# Fitting a nanobody to a HAD-IB family hydrolase

The surface this nanobody covers is mostly helical, with exposed leucine and methionine side chains among charged and polar neighbours, and it extends onto nearby loops and a strand. It belongs to a HAD-IB family hydrolase from an Acidimicrobiaceae bacterium. Nothing here rests on measurement: every structure and every effect on binding is predicted.

Target sequence: MHKRKVAVFDFDGTITKRDTFLPFLLSYGSGKIIRSAFKTALQRKEGNFRNTLKANALREIFAGYPIERFLNDGMAYAESLHNKFRKGTLDHIAGHKAQGHILVMVTASLASYTRPIGSLLGFDHVIGVELEAEAEFLTGEIKGNNVRGSEKARLLKEWLGEEQAEIWGYGNSRGDREMLAMADHQVWVS

Starting nanobody: EVQLVESGGGLVQPGGSLRLSCAASGFTFSFYVMSWVRQAPGKGLEWVADIRPDGSKKYYVDSVKGRFTISRDNAKKSLYLQMNSLRAEDTAVYYCARLLFPGDDSVLISHRGQGTLVTVSS

Backbone model:
């Protein structure tokens, strides 16, 4: 049997030139980010200030937010990012696509806007941050764990299953270290 | 405003073929996953097929695989469904739909057209 060939890409700083997550959250008003930062500073969580800040910001912005509006916001934001991709990374994506390789995105950004971009670029699967919903409204909570560091690797391994694959990995930061360690071919984008 | 206008429905004998068309306007067509959904008499909506923005991936409900082909022409902002080997159970109103994906295997229809009736009968 032929071994699957899989190309895995981080999003922020790898497909895009810059971080996309903070600007998205700021579009809902900087006051919400300031309140979440203040709330985070009052909490006594060790070594996870960044994760706690992200969780508080998402609660502040999205608790009670309509799902359909959230998805429409994601589509609009994804469209606004169309011209902010790294040409070199797009060339790699096109090369893998031309060879029939499976394309997977693994990102700490919200799937609401990264999944549409994955569809546009021909990705087979997008692993991104999902928010919990109750009925037609978001709760503001992250569904599962934050997709960062070892969690990226864990989710990728879970998606791949037991069957072996030849893996090309594309990343740009410490948060990609564990995921890229799974790859047979590592590309660190700068 | 978003508009989706279906055409090409009609009466056809079992084993026959029809080609449905959908003209889209009022949005960036090439950015969206597009779909055909149908509603048989007295039943709920059934997803039939969808197609990714670049046309590279196409997905079908099991009951139509090998018989139906979804396609799109982004330059003409048009969606198509080629239906071959039609059966009586394919009788339904067929709708062109623009989709949103929440990520939990669920799908939201953000907009759909008025539909086109396909009747498969001797």

Residues are numbered sequentially along each chain, not by an antibody scheme. Each variant is built on and compared with the reference, the best design so far.

## 1. P53M

What happens when the nanobody's P53, which rests against target S119 from CDR2, becomes methionine?

The variant is predicted to bind worse, and no dependable pose emerges. Proline restricts the backbone, so a long, flexible replacement may loosen the turn that presents CDR2 to the target.

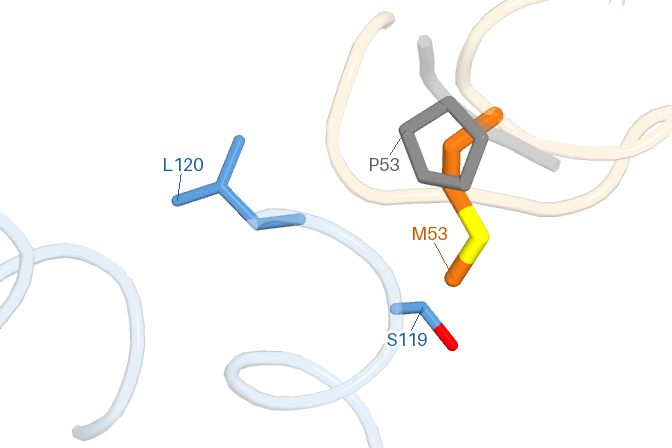
P53M is shown with the old side chain in gray, the new one in orange, and target S119 and L120 in blue. Throughout, dashed lines are the polar contacts of just the one model drawn; the discussion ignores those that don't recur across predictions.

## 2. L100H

In CDR3, L100 lies against target L71 and M75. How does histidine fare in its place?

This mutation is predicted to impair binding. Where the histidine would sit is uncertain, but its polar ring is probably a poorer partner than leucine for two hydrophobic side chains.

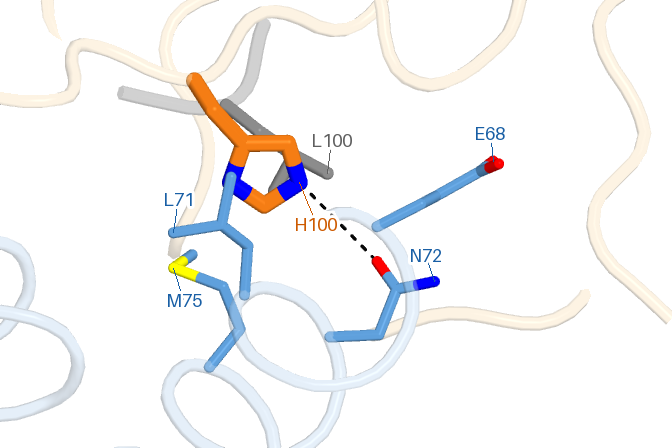
L100H appears beside target E68, L71, N72 and M75.

## 3. L108T

Another CDR3 leucine, L108, also meets target L71. What does threonine do here?

Binding is predicted to be worse, with no reliable placement of the nanobody. Threonine is shorter and carries a hydroxyl, so it likely gives up some hydrophobic cover over target L71.

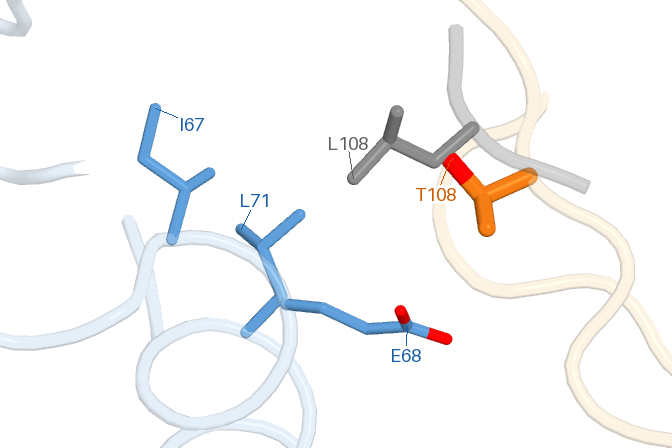
L108T is shown with target I67, E68 and L71.

## 4. S110D

What follows if S110, a CDR3 residue that only grazes target E68, becomes aspartate?

The nanobody is predicted to bind worse. Its pose is too uncertain to read contacts from, though repulsion between the new carboxylate and target E68 is a plausible cause.

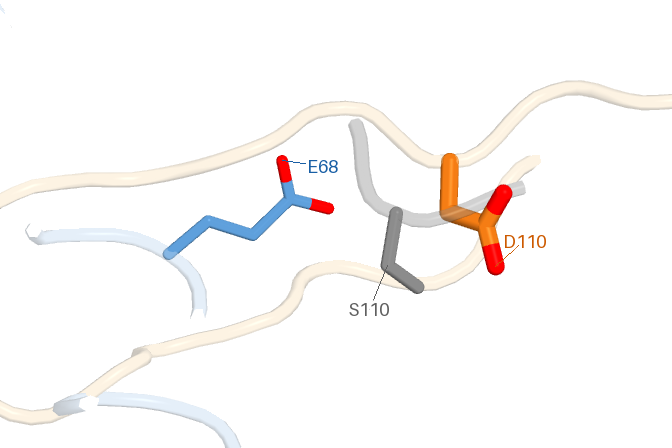
S110D is laid onto the reference pose near target E68.

## 5. F31Y

F31 in CDR1 leans on target E79 and L120. What is the effect of making it tyrosine?

The swap is predicted to impair binding and leaves the complex poorly defined. Tyrosine adds only a hydroxyl, which may crowd the site or be costly to bury without a hydrogen-bond partner.

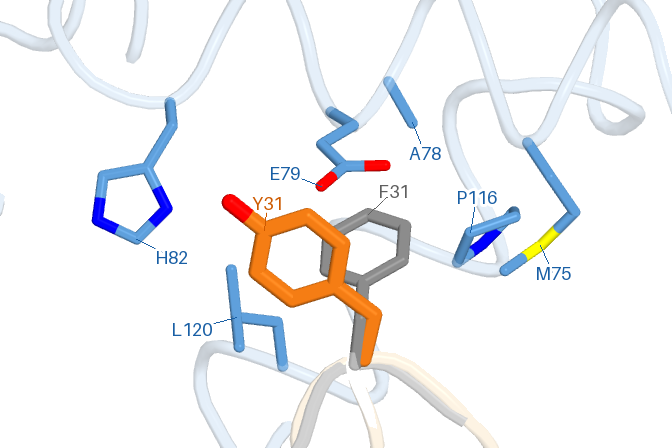
F31Y is overlaid on the reference pose among target M75, A78, E79, H82, P116 and L120.

## 6. P102D

How does the design respond when P102, which contacts target L71 from CDR3, becomes aspartate?

It is predicted to bind worse, and no clear bound arrangement is found. The mutation probably brings a charge against a hydrophobic spot, and it may also relax a useful bend in the loop.

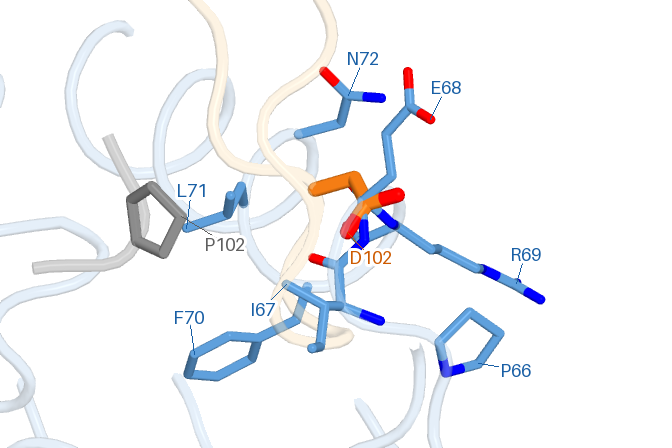
P102D is placed on the reference pose beside the target stretch from P66 to N72.

## 7. V107Y

V107 in CDR3 has no lasting contact with the target. Does a tyrosine here matter?

The mutation is predicted to improve binding, and this variant replaces the starting design as the reference. Y107 makes no steady contact either, although the nanobody's P53 now also meets target L120. An indirect effect on loop shape is possible, but the contacts do not establish a cause.

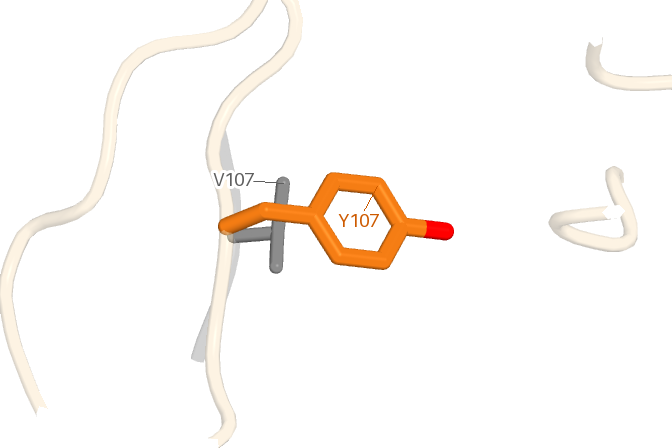
V107Y is shown with no target residue close enough to draw.

## 8. L100H

With Y107 in place, what does histidine do at L100, the CDR3 partner of target L71 and M75?

This variant is predicted to bind far worse, again without a trustworthy pose. A loss in both backgrounds strengthens the inference that this patch prefers a nonpolar side chain.

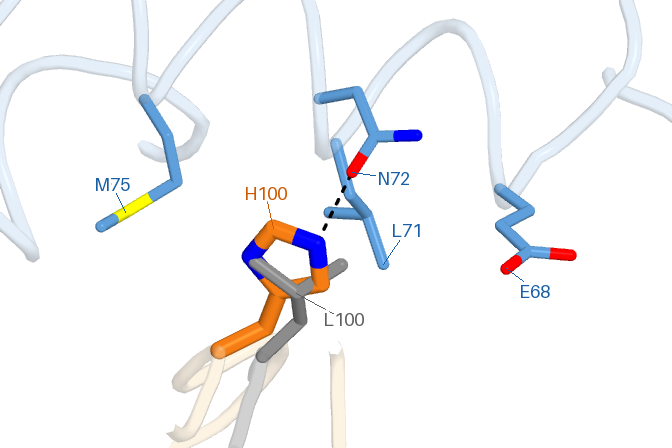
L100H is drawn with target E68, L71, N72 and M75.

## 9. D104P

D104 in CDR3 sits close to target E130, another negative charge. What comes of changing it to proline?

The variant is predicted to bind far better and becomes the reference. P104 only brushes target R115, H125 and E130. Elsewhere, the nanobody's R52 gains contact with target S119 and a hydrogen bond to the backbone of target F123, while its F31 trades target M75 and A78 for H82. Relief of charge repulsion probably contributes, and proline may also hold the loop in a suitable shape.

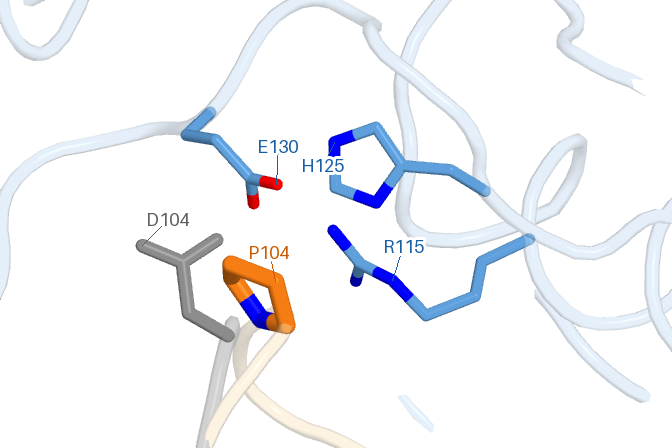
D104P appears with target R115, H125 and E130.

## 10. G103W

What if G103 in CDR3, which lightly touches target R115, becomes tryptophan?

Binding is predicted to be far worse. W103 does reach target A133, and the nanobody's P104 settles against target R115, so the added contacts do not explain the loss. The loop may need backbone angles that glycine adopts easily, or it may accommodate the large ring only under strain.

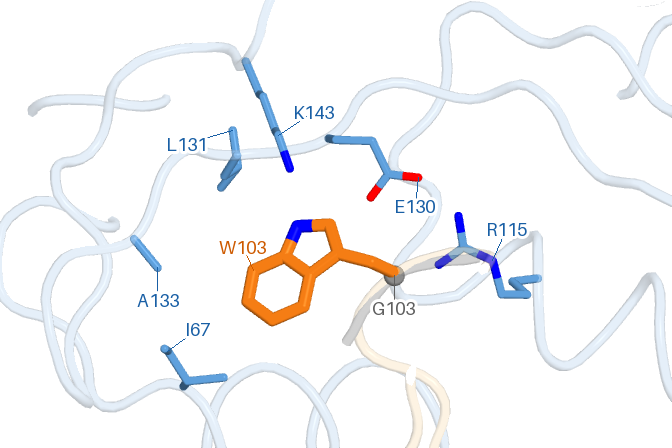
G103W is shown among target I67, R115, E130, L131, A133 and K143.

## 11. R98I

At the base of CDR3, R98 makes only glancing contact with target N72. How does isoleucine compare?

It is predicted to impair binding severely, and the nanobody has no well-defined position on the target. So light a contact hardly accounts for this. Arginine may instead support the shape of CDR3 from within the nanobody.

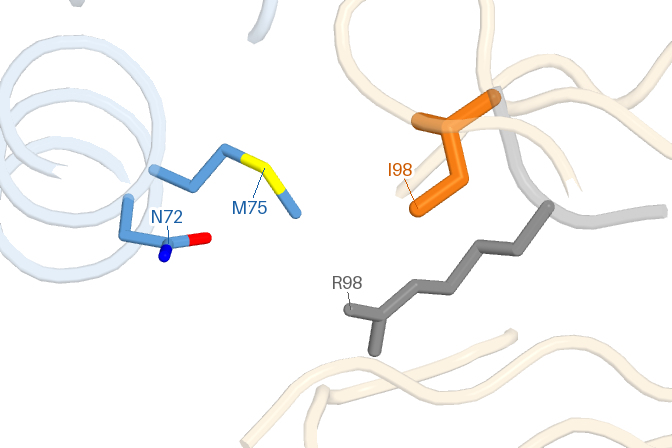
R98I is drawn near target N72 and M75.

## 12. F31K

F31 in CDR1 now lies against target E79, H82 and L120. What does lysine do there?

The variant is predicted to bind far worse. K31 keeps contact with target E79 and L120 but not H82, and forms no salt bridge with the glutamate. The nanobody's R52 also loses its hydrogen bond to target F123. Together with F31Y, this suggests a site suited to a wholly nonpolar ring.

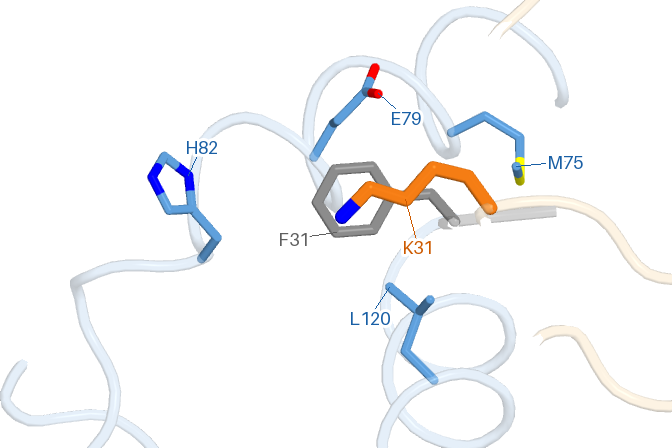
F31K appears with target M75, E79, H82 and L120.

## 13. P104A

What changes when P104 in CDR3, which skims target R115, H125 and E130, becomes alanine?

The mutation is predicted to impair binding. A104 grazes only target R115, and the nanobody's R52 loses its contacts with target S119 and F123. Since alanine is also uncharged, proline seems to offer more than the removal of aspartate's charge, most likely backbone restraint.

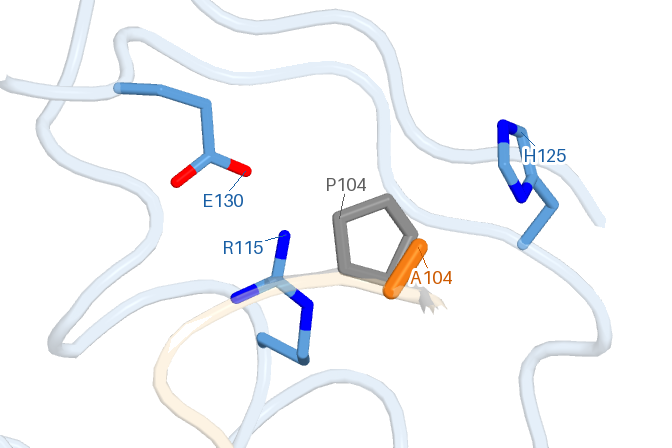
P104A is shown beside target R115, H125 and E130.

## 14. R52H

R52 in CDR2 presses on target S119 and donates a hydrogen bond to the backbone of target F123. How does histidine fare here?

This variant is predicted to bind better and is carried forward as the reference. H52 lacks the hydrogen bond and just reaches target S119, so the contacts do not account for the gain. A compact, largely neutral ring may cost less to immobilize and strip of water than a long, charged chain.

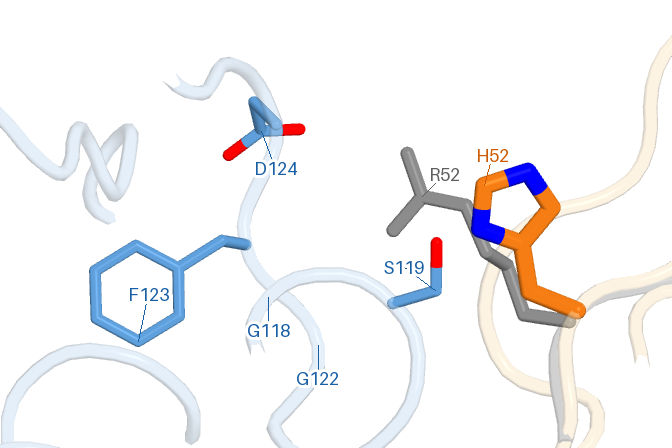
R52H is drawn with target G118, S119, G122, F123 and D124.

## 15. H52K

What happens if the nanobody's H52, in faint contact with target S119, becomes lysine?

Lysine is predicted to impair binding, although it restores the hydrogen bond to the backbone of target F123. Both long, positive residues make that bond and both trail histidine, which suggests that it does not repay the cost of confining them here.

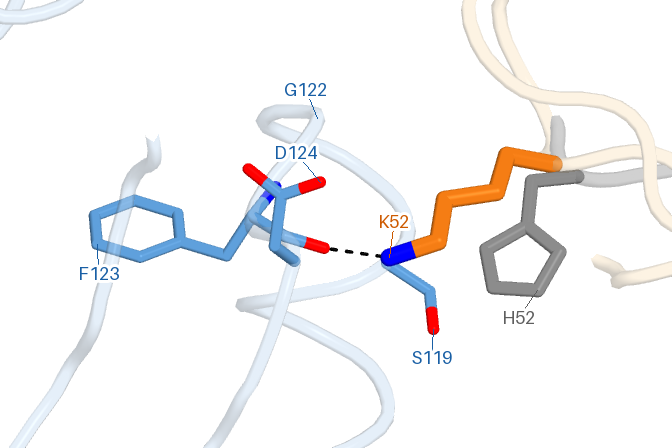
H52K appears beside target S119, G122, F123 and D124.

## 16. Y32L

Y32 in CDR1 rests on target M75. What is the result of putting leucine there?

The nanobody is predicted to bind worse. Its L32 still meets target M75, and its L100 gains contact with target N72, so no lost partner explains the result. A broad aromatic ring may simply fit methionine better than a branched side chain does.

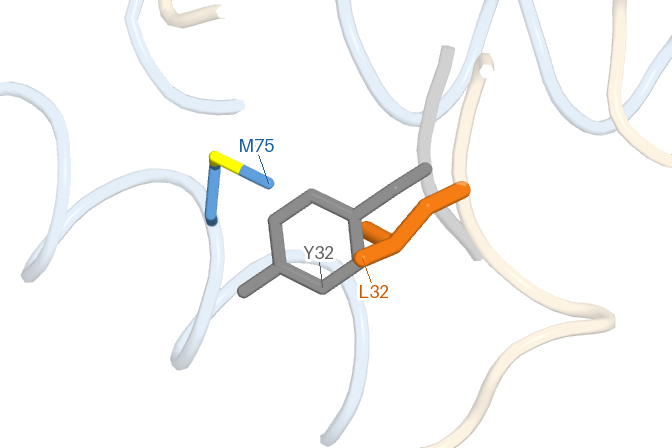
Y32L is shown with target M75.

## What does this target want from a binder?

The best design overall is variant 14, which carries R52H/D104P/V107Y. It is predicted to bind far better than the starting nanobody, and its interface is modelled with confidence.

Final nanobody: EVQLVESGGGLVQPGGSLRLSCAASGFTFSFYVMSWVRQAPGKGLEWVADIHPDGSKKYYVDSVKGRFTISRDNAKKSLYLQMNSLRAEDTAVYYCARLLFPGPDSYLISHRGQGTLVTVSS

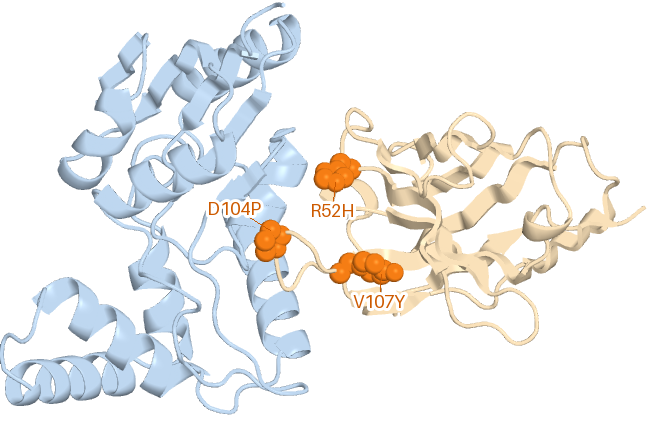
The final complex shows the target in pale blue and the nanobody in pale orange, with the R52H/D104P/V107Y side chains as orange spheres.

The predictions favor hydrophobic cover over target L71 and M75, supplied by the nanobody's L100, P102 and aromatic Y32, with leucine also preferred to threonine at 108. In CDR1, phenylalanine at 31 suits target E79, H82 and L120, while in CDR2 a proline at 53 fits against target S119 and L120.

Polar contacts complete the modelled interface, though no variant tests them. The nanobody's T28 forms a hydrogen bond with target E79, its D54 and K57 form salt bridges with target K97 and D124 respectively, and its F101 meets target R115 through packing and a backbone hydrogen bond.

Where contact is light or absent, the predictions favor histidine at nanobody position 52, arginine at 98, glycine at 103, proline at 104 and tyrosine at 107, several perhaps for their effect on loop shape. They disfavor acidic residues near target E68 and E130, polar replacements at the hydrophobic contacts, tryptophan at 103 and long, positive side chains at 52. An added contact or hydrogen bond does not by itself mean better predicted binding.